# Designing a helical minibinder against a YwgA family protein

The target was a YwgA family protein from Bacillaceae, possibly a single domain of it.

Target sequence: MLNDHLNVMALFSMSGEVVGRKKLQKMVYIAKHLGFPFNERYHFHRYGPYSDELTVRLEELCNLGFLEEYEEDKGHYAQYRYILSSRGEDFLKMYRSPLSVYGPLCNSLNTQSSRFLELLSTIIYFEGLEKRKRDDKIRQLKKKQNYTELDFKEAYTYLKELEQHKPTVM

The site was mostly helical. It combined the target's N-terminus (Met1 to Leu6), hydrophobic side chains (Leu64, Phe66, Phe91, Met94, Tyr95) and a polar stretch (Glu59, Glu60, Asn63). A 79-residue minibinder faced it with two helices.

Starting binder: GLKEKIKETEKRIKNAIKNLKELKEERKEAKEKIKAGENEEAWLRALEILIEMYKEYIKRLKQRKKDLIKELKEEEEEN

Backbone model:
């Protein structure tokens, strides 16, 4: 319980501000795949991999004052910004987490678009499928995203780079 | 509406009580580890702080539920 709160706070401490609830879900999913010790369970949802447990945890971290949520009006939809509060930073400092090795991973993921991370997370979700079948399934499931061959090439190249530089926790 | 807000608040109370119970178990485990000579004092301090924050959060949620129930009764009396 405490460890799960600290893991999410550590992600924000290393990533800085995260813009978008969907992007955050994908960042956590991909980081978990690469060894970040998240325990939140994921299932496949309309928007790709999604964790209800993470959503509840974010709400509680906000209500406890560890995380700040800001709403931005984008006209046709609201976009949410998340940042670790000063209270959250102070609480995290009380416990010296070994998660700093994930800083480069968290920073790199946060520079990517939500659309790109959706593709990457979906590739990871279907990693048990042979590549041709996986790519075809993703195109079928995600027709509205119009993922190109270039999108797939970039996603596989990036994933390979992440896996080659996977952090090692001592 | 008010009925939905009350249900949402009850769910948050139930989840927060469950989480508080889990934190109290983690505190008990940390105390046992300290007795066994393990270096868990910083972890125990973090647990104690979080436990107190959850107690206050539950108190606020229970007060919110009471306020919503009162508001619902007033709305029903007007109709």
């Amino acid at each position: 319980m405490l460890n799960d709160h600290l893991n999410v706070m550590a992600l924000f401490s290393m990533s800085g501000e995260v813009v978008g609830r969907k992007k955050l879900q994908k960042m956590v999913y991909i980081a978990k795949h690469l060894g970040f010790p998240f325990n939140e369970r994921y299932h496949f949802h309309r928007y790709g991999p999604y964790s209800d447990e993470l959503t509840v945890r974010l709400e509680e971290l906000c209500n406890l004052g560890f995380l700040e949520e800001y709403e931005e009006d984008k006209g046709h939809y609201a976009q949410y910004r998340y940042i670790l509060s000063s209270r959250g930073e102070d609480f995290l400092k009380m416990y010296r987490s070994p998660l700093s090795v994930y800083g480069p991973l968290c920073n790199s993921l946060n520079t990517q678009s939500s659309r790109f991370l959706e593709l990457l997370s979906t590739i990871i979700y279907f990693e048990g499928l042979e590549k041709r079948k996986r790519d075809d399934k993703i195109r079928q499931l995600k027709k509205k995203q119009n993922y190109t061959e270039l999108d797939f090439k970039e996603a596989y190249t990036y994933l390979k780079e992440l896996e080659q530089h996977k952090p090692t926790v001592m | 509406g008010l009925k939905e807000k009350i249900k949402e608040t009850e769910k948050r109370i139930k989840n927060a009580i469950k989480n508080l119970k889990e934190l109290k178990e983690e505190r008990k485990e940390a105390k046992e580890k300290i007795k066994a000579g393990e270096n868990e004092e910083a972890w125990l301090r973090a647990l104690e702080i979080l436990i107190e924050m959850y107690k206050e959060y539950i108190k606020r949620l229970k007060q919110r539920k009471k306020d919503l129930i009162k508001e619902l009764k007033e709305e029903e009396e007007e109709n």

All structures and binding effects here came from computational prediction, not from experiments. Every substitution was made in the binder, and each design was built from and compared with the best so far, called the baseline.

## Helix 2 tyrosines and the target's Glu60 to Leu64

The first design was Tyr57→Ile. The tyrosine had hydrogen-bonded to the target's Asn63 and rested against Asn63 and Leu64. It ranked far worse, and no reliable binding pose emerged. Isoleucine is shorter and has no polar group, so it probably could neither cover that surface nor engage the amide.

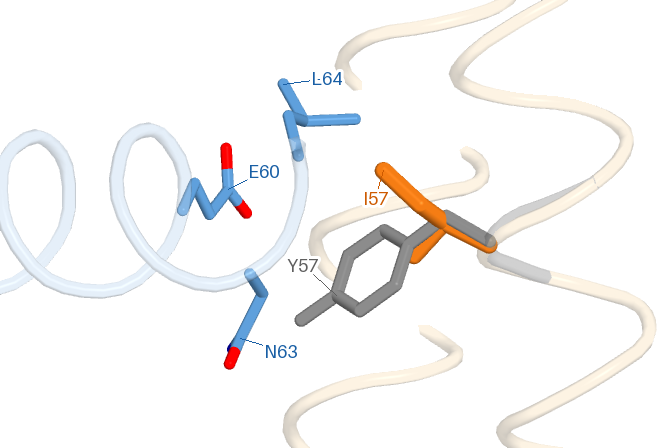
Tyr57→Ile laid onto the baseline pose near the target's Glu60, Asn63 and Leu64, with the old side chain gray, the new one orange and target residues blue. The close-ups each come from a single predicted structure, whose polar contacts are dashed; the text follows the consensus of the predictions, so the two can differ.

Tyr54→Leu replaced a residue that hydrogen-bonded to the target's His5 and Glu60 while leaning on Glu60 and Leu64. Predicted binding was sharply reduced, with no trustworthy placement of the binder. Leucine keeps the hydrophobicity, but likely could not stand in for a ring whose hydroxyl linked separate target helices.

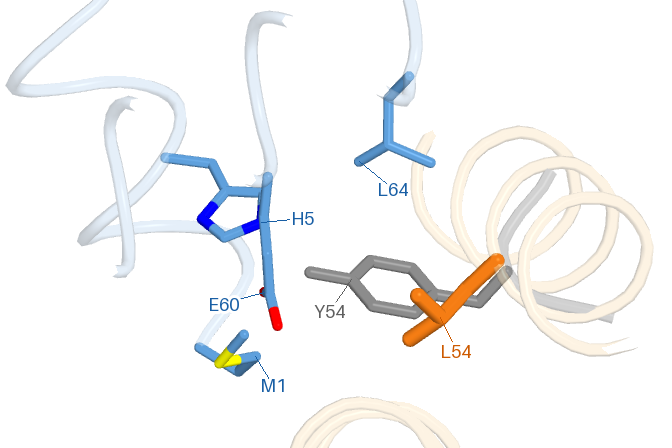
Tyr54→Leu overlaid on the baseline pose, with the target's Met1, His5, Glu60 and Leu64.

Tyr57→Trp put a larger ring where tyrosine met the target's Asn63 and Leu64. The modelled interface deteriorated. Tryptophan touched both residues and reached Glu60, but the hydrogen bond to Asn63 was gone, and the binder's Tyr54 no longer lay against Glu60. Together with the isoleucine result, this suggested that a ring helped here and that tyrosine's shape and hydroxyl fitted better.

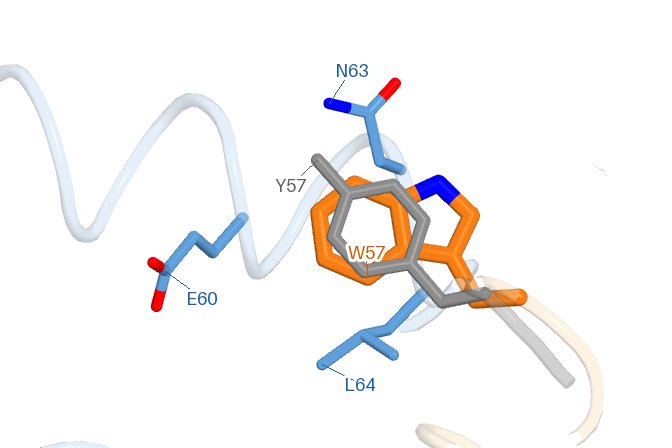
Tyr57→Trp beside the target's Glu60, Asn63 and Leu64.

## The target's N-terminus and the Phe91 patch

Ala16→Glu and Glu26→Ala came together on helix 1. Ala16 had only grazed the target's Glu60, while Glu26 contacted Met1 and hydrogen-bonded to the backbone of Met1 and Leu2. The pair was predicted to be strongly deleterious and gave no dependable pose. A new carboxylate might have repelled Glu60, and alanine could not make the backbone bonds, but the two effects could not be separated.

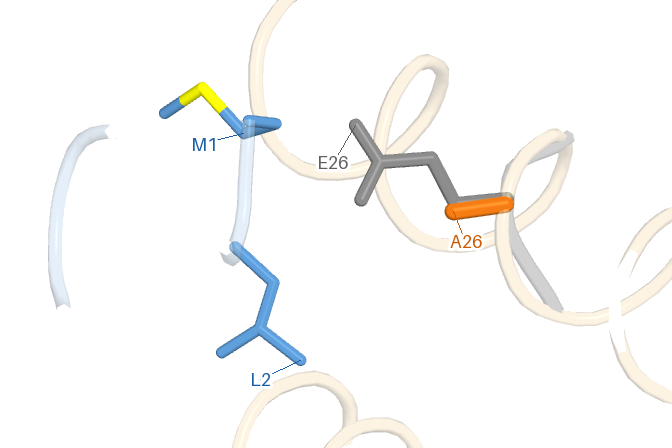
Glu26→Ala superimposed on the baseline pose by the target's Met1 and Leu2.

Ala46→Gln lengthened a helix 2 residue that sat against the target's Leu2 and Phe91. This design ranked better and became the baseline. Glutamine kept those contacts, extended to Leu6 and Met94, and hydrogen-bonded to the backbone of Phe91. It seemed to fill space that alanine had left open, with its amide finding a polar partner in hydrophobic surroundings.

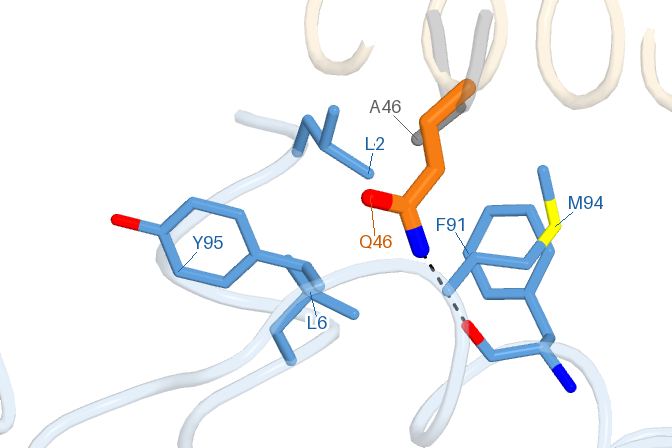
Ala46→Gln among the target's Leu2, Leu6, Phe91, Met94 and Tyr95.

Leu23→Val shortened a side chain that covered the target's Met1 and Leu2. The change was expected to reduce affinity. Valine hardly reached either residue, and the binder's Glu26 lost its hold on the N-terminus. New contacts elsewhere, including a hydrogen bond from the binder's Asn15 to Glu60, did not compensate. Leucine's length probably helped seat the N-terminus where Glu26 could bond to it.

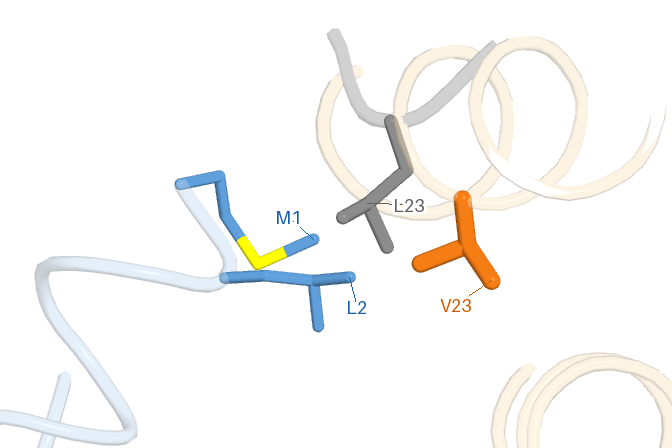
Leu23→Val next to the target's Met1 and Leu2.

In Ile49→Arg, the outgoing residue had been nestled against the target's Phe91 and Met94. Predicted binding fell steeply, leaving no credible pose. A charged guanidinium is costly to bury, and these nonpolar neighbours presumably offered little in return.

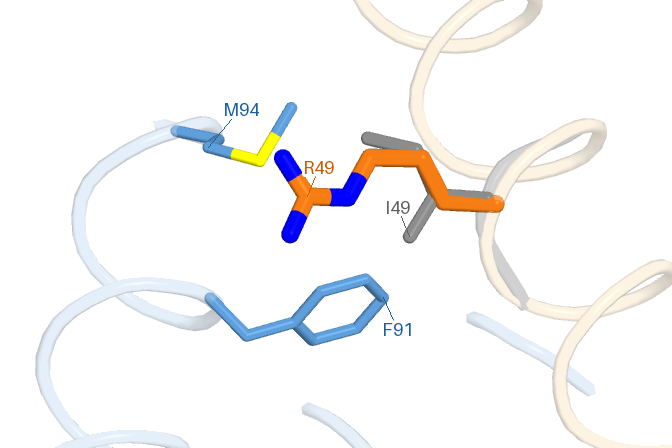
Ile49→Arg placed on the baseline pose, with the target's Phe91 and Met94.

## Around the target's Val56, Glu59 and hydrophobic surface

Lys11→Arg and Arg12→Lys swapped adjacent basic residues. In the baseline, Lys11 had no lasting target contact and Arg12 only brushed the target's Glu59. The swap was predicted to be beneficial, and both substitutions were carried forward. Arg11 formed a salt bridge with Glu59, Lys12 lay against the same glutamate, and the binder's Asn15 gained contact with Val56. Better placement of positive charge was a plausible cause, though this design could not apportion the credit.

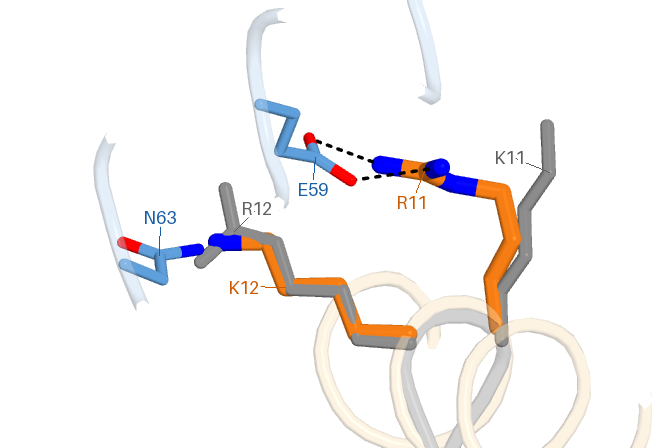
Lys11→Arg and Arg12→Lys near the target's Glu59 and Asn63.

The next design combined Asn15→Phe and Gln46→Phe. Asn15 had touched the target's Val56, and Gln46 had contacted Leu2, Leu6, Phe91 and Met94 while bonding to the Phe91 backbone. It ranked much worse, without a convincing pose. Either rigid ring might have been too bulky, and Phe46 could not supply glutamine's hydrogen bond. Neither substitution was tested alone.

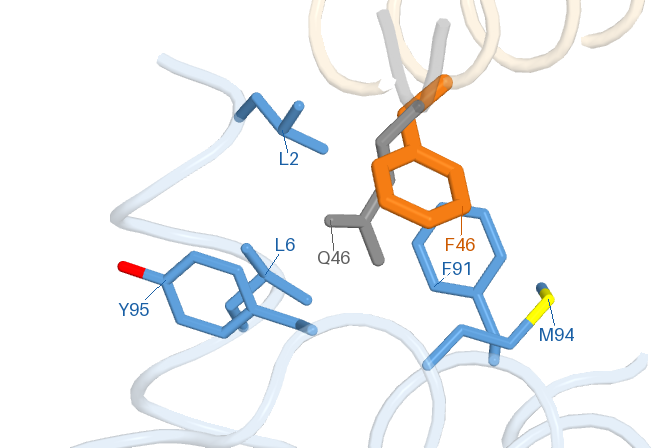
Gln46→Phe with the target's Leu2, Leu6, Phe91, Met94 and Tyr95.

Met53→Glu altered a residue lying across the target's Leu64, Phe66 and Arg87. This was expected to reduce affinity greatly, and the binder could not be placed with confidence. Although glutamate could in principle pair with Arg87, the likelier effect was an unfavorable charge against Leu64 and Phe66, where flexible, nonpolar methionine had fitted.

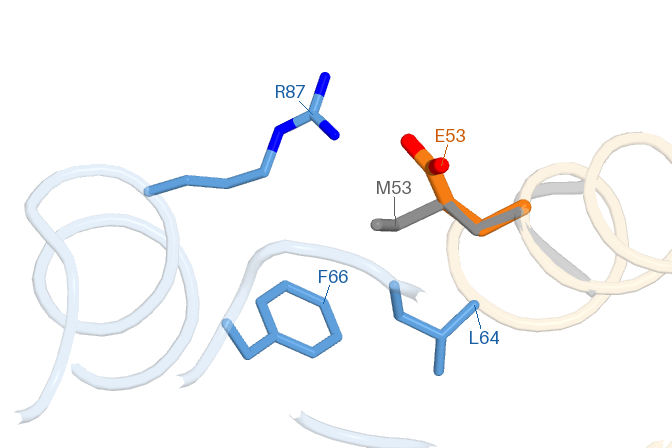
Met53→Glu overlaid on the baseline pose beside the target's Leu64, Phe66 and Arg87.

## The target's Glu60, Met1 and neighbours

Tyr54→Trp was paired with Tyr57→Ile. Between them, the tyrosines had hydrogen-bonded to the target's His5, Glu60 and Asn63 and covered those residues and Leu64. The modelled interface deteriorated severely, and no reliable pose remained. Ile57 alone had already done as much in the starting design, so little could be learned about tryptophan at position 54.

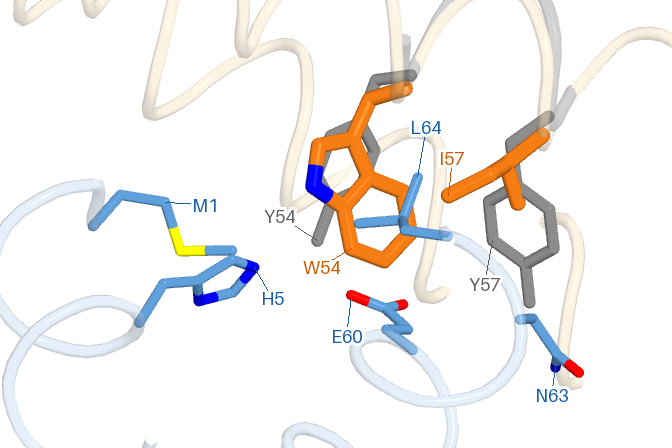
Tyr54→Trp and Tyr57→Ile laid onto the baseline pose, with the target's Met1, His5, Glu60, Asn63 and Leu64.

Asn19→Thr changed a helix 1 residue that touched the target's Met1 and hydrogen-bonded to Glu60. Predicted binding was improved, making this the new baseline. Threonine kept both interactions, so its own contacts did not explain the gain. Elsewhere in the binder, the Ala16 backbone bonded to Glu60, Leu50 reached Phe91, and Glu8 was no longer close to the like-charged Glu59. The more compact side chain may have let the helices settle more favorably.

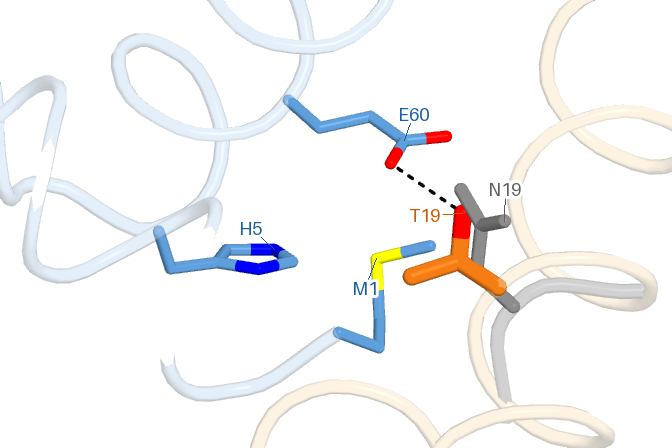
Asn19→Thr near the target's Met1, His5 and Glu60.

Glu22→Ile made a residue resting on the target's Met1 hydrophobic. It was predicted to be roughly neutral and was not kept. Isoleucine touched Met1 just as glutamate had, suggesting that this contact needed neither the charge nor extra hydrophobicity.

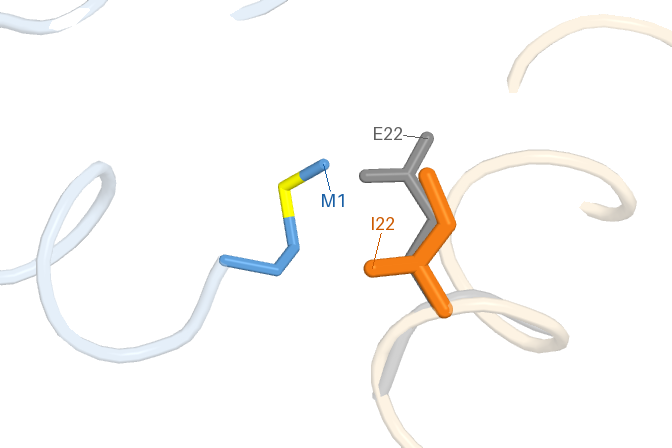
Glu22→Ile beside the target's Met1.

Lys12→Arg restored the original residue where lysine lay along the target's Glu59. Predicted binding was essentially unchanged, so Lys12 stayed. Arginine added a salt bridge to Glu59, but the binder's Glu8 again approached that glutamate and Leu50 lost contact with Phe91, perhaps offsetting it. Since either basic residue served here, the earlier swap may have owed more to Arg11.

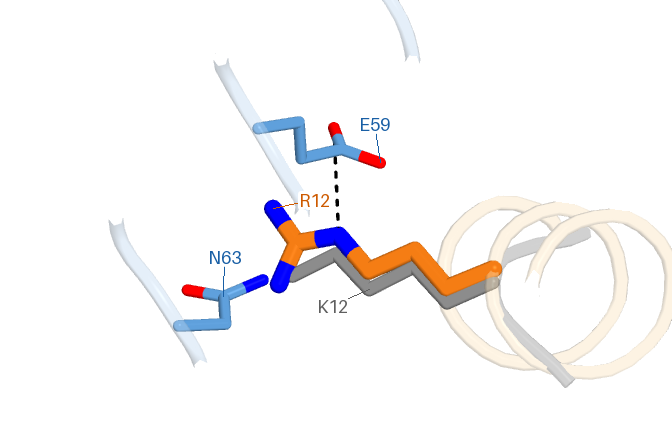
Lys12→Arg with the target's Glu59 and Asn63.

## The surface around the target's Phe66

Glu22→Asp accompanied Leu50→Asn. Glu22 had touched the target's Met1, and Leu50 had been tucked against His5, Phe66 and Phe91. The design ranked far worse and yielded no dependable pose. Because position 22 had tolerated isoleucine, the likelier cause was a polar amide replacing leucine among aromatic rings, although the shorter aspartate could not be ruled out.

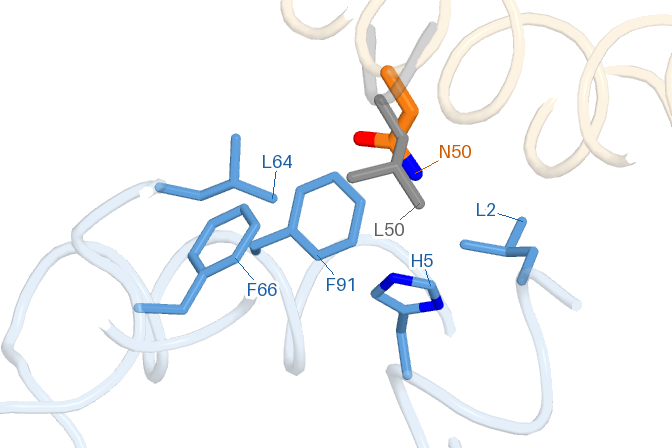
Leu50→Asn superimposed on the baseline pose among the target's Leu2, His5, Leu64, Phe66 and Phe91.

Met53→Tyr introduced a ring where methionine now contacted the target's Leu64 and Phe66. It was predicted to be highly deleterious, with no trustworthy pose. Tyrosine was probably too broad and stiff for the space. Taken with the glutamate result, this pointed to a position that needed a slim, nonpolar side chain.

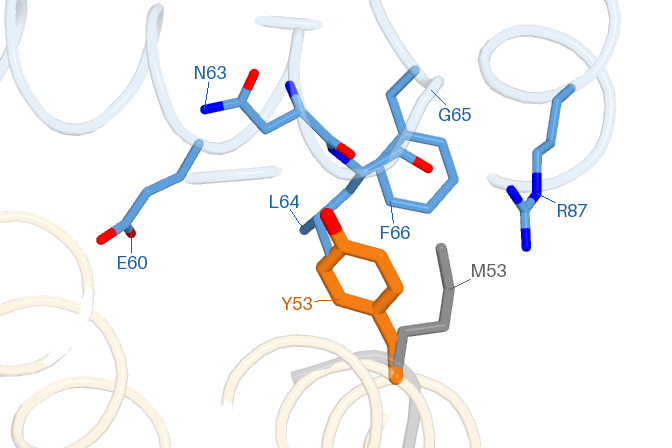
Met53→Tyr placed on the baseline pose, with the target's Glu60, Asn63, Leu64, Gly65, Phe66 and Arg87.

## The resulting interface

The best design overall carried Lys11→Arg, Arg12→Lys, Asn19→Thr and Ala46→Gln. It ranked far better than the start, and its interface was predicted with confidence.

Final binder: GLKEKIKETERKIKNAIKTLKELKEERKEAKEKIKAGENEEAWLRQLEILIEMYKEYIKRLKQRKKDLIKELKEEEEEN

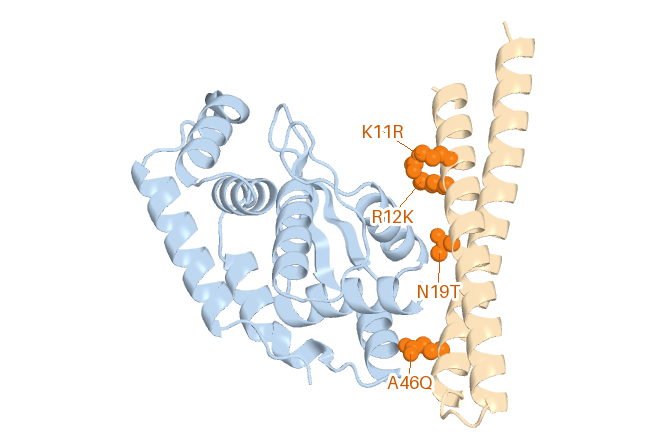
The whole final complex, with the target pale blue, the binder pale orange and side chains that differ from the start as orange spheres.

On binder helix 2, the predictions favored tyrosines at 54 and 57, covering the target's Leu64 and hydrogen-bonding to His5, Glu60 and Asn63. They favored nonpolar Ile49, Met53 and probably Leu50 against the target's Phe66, Phe91 and Met94, with glutamine at 46 reaching the Phe91 backbone. The binder's Trp43 and Leu47 also covered the target's Leu2 but were never varied.

On helix 1, the predictions favored positive charge at 11 and 12 facing the target's Glu59, threonine at 19 bonding to Glu60, and leucine at 23 on Met1 and Leu2. Glu26 appeared worth keeping for its backbone hydrogen bonds, although it was never changed alone, while position 22 accepted either glutamate or isoleucine.

The changes to avoid, by these predictions, were charge at binder positions 49 or 53, a bulky ring at 53, a shorter side chain at 23, and replacements that gave up either tyrosine's hydrogen bonds.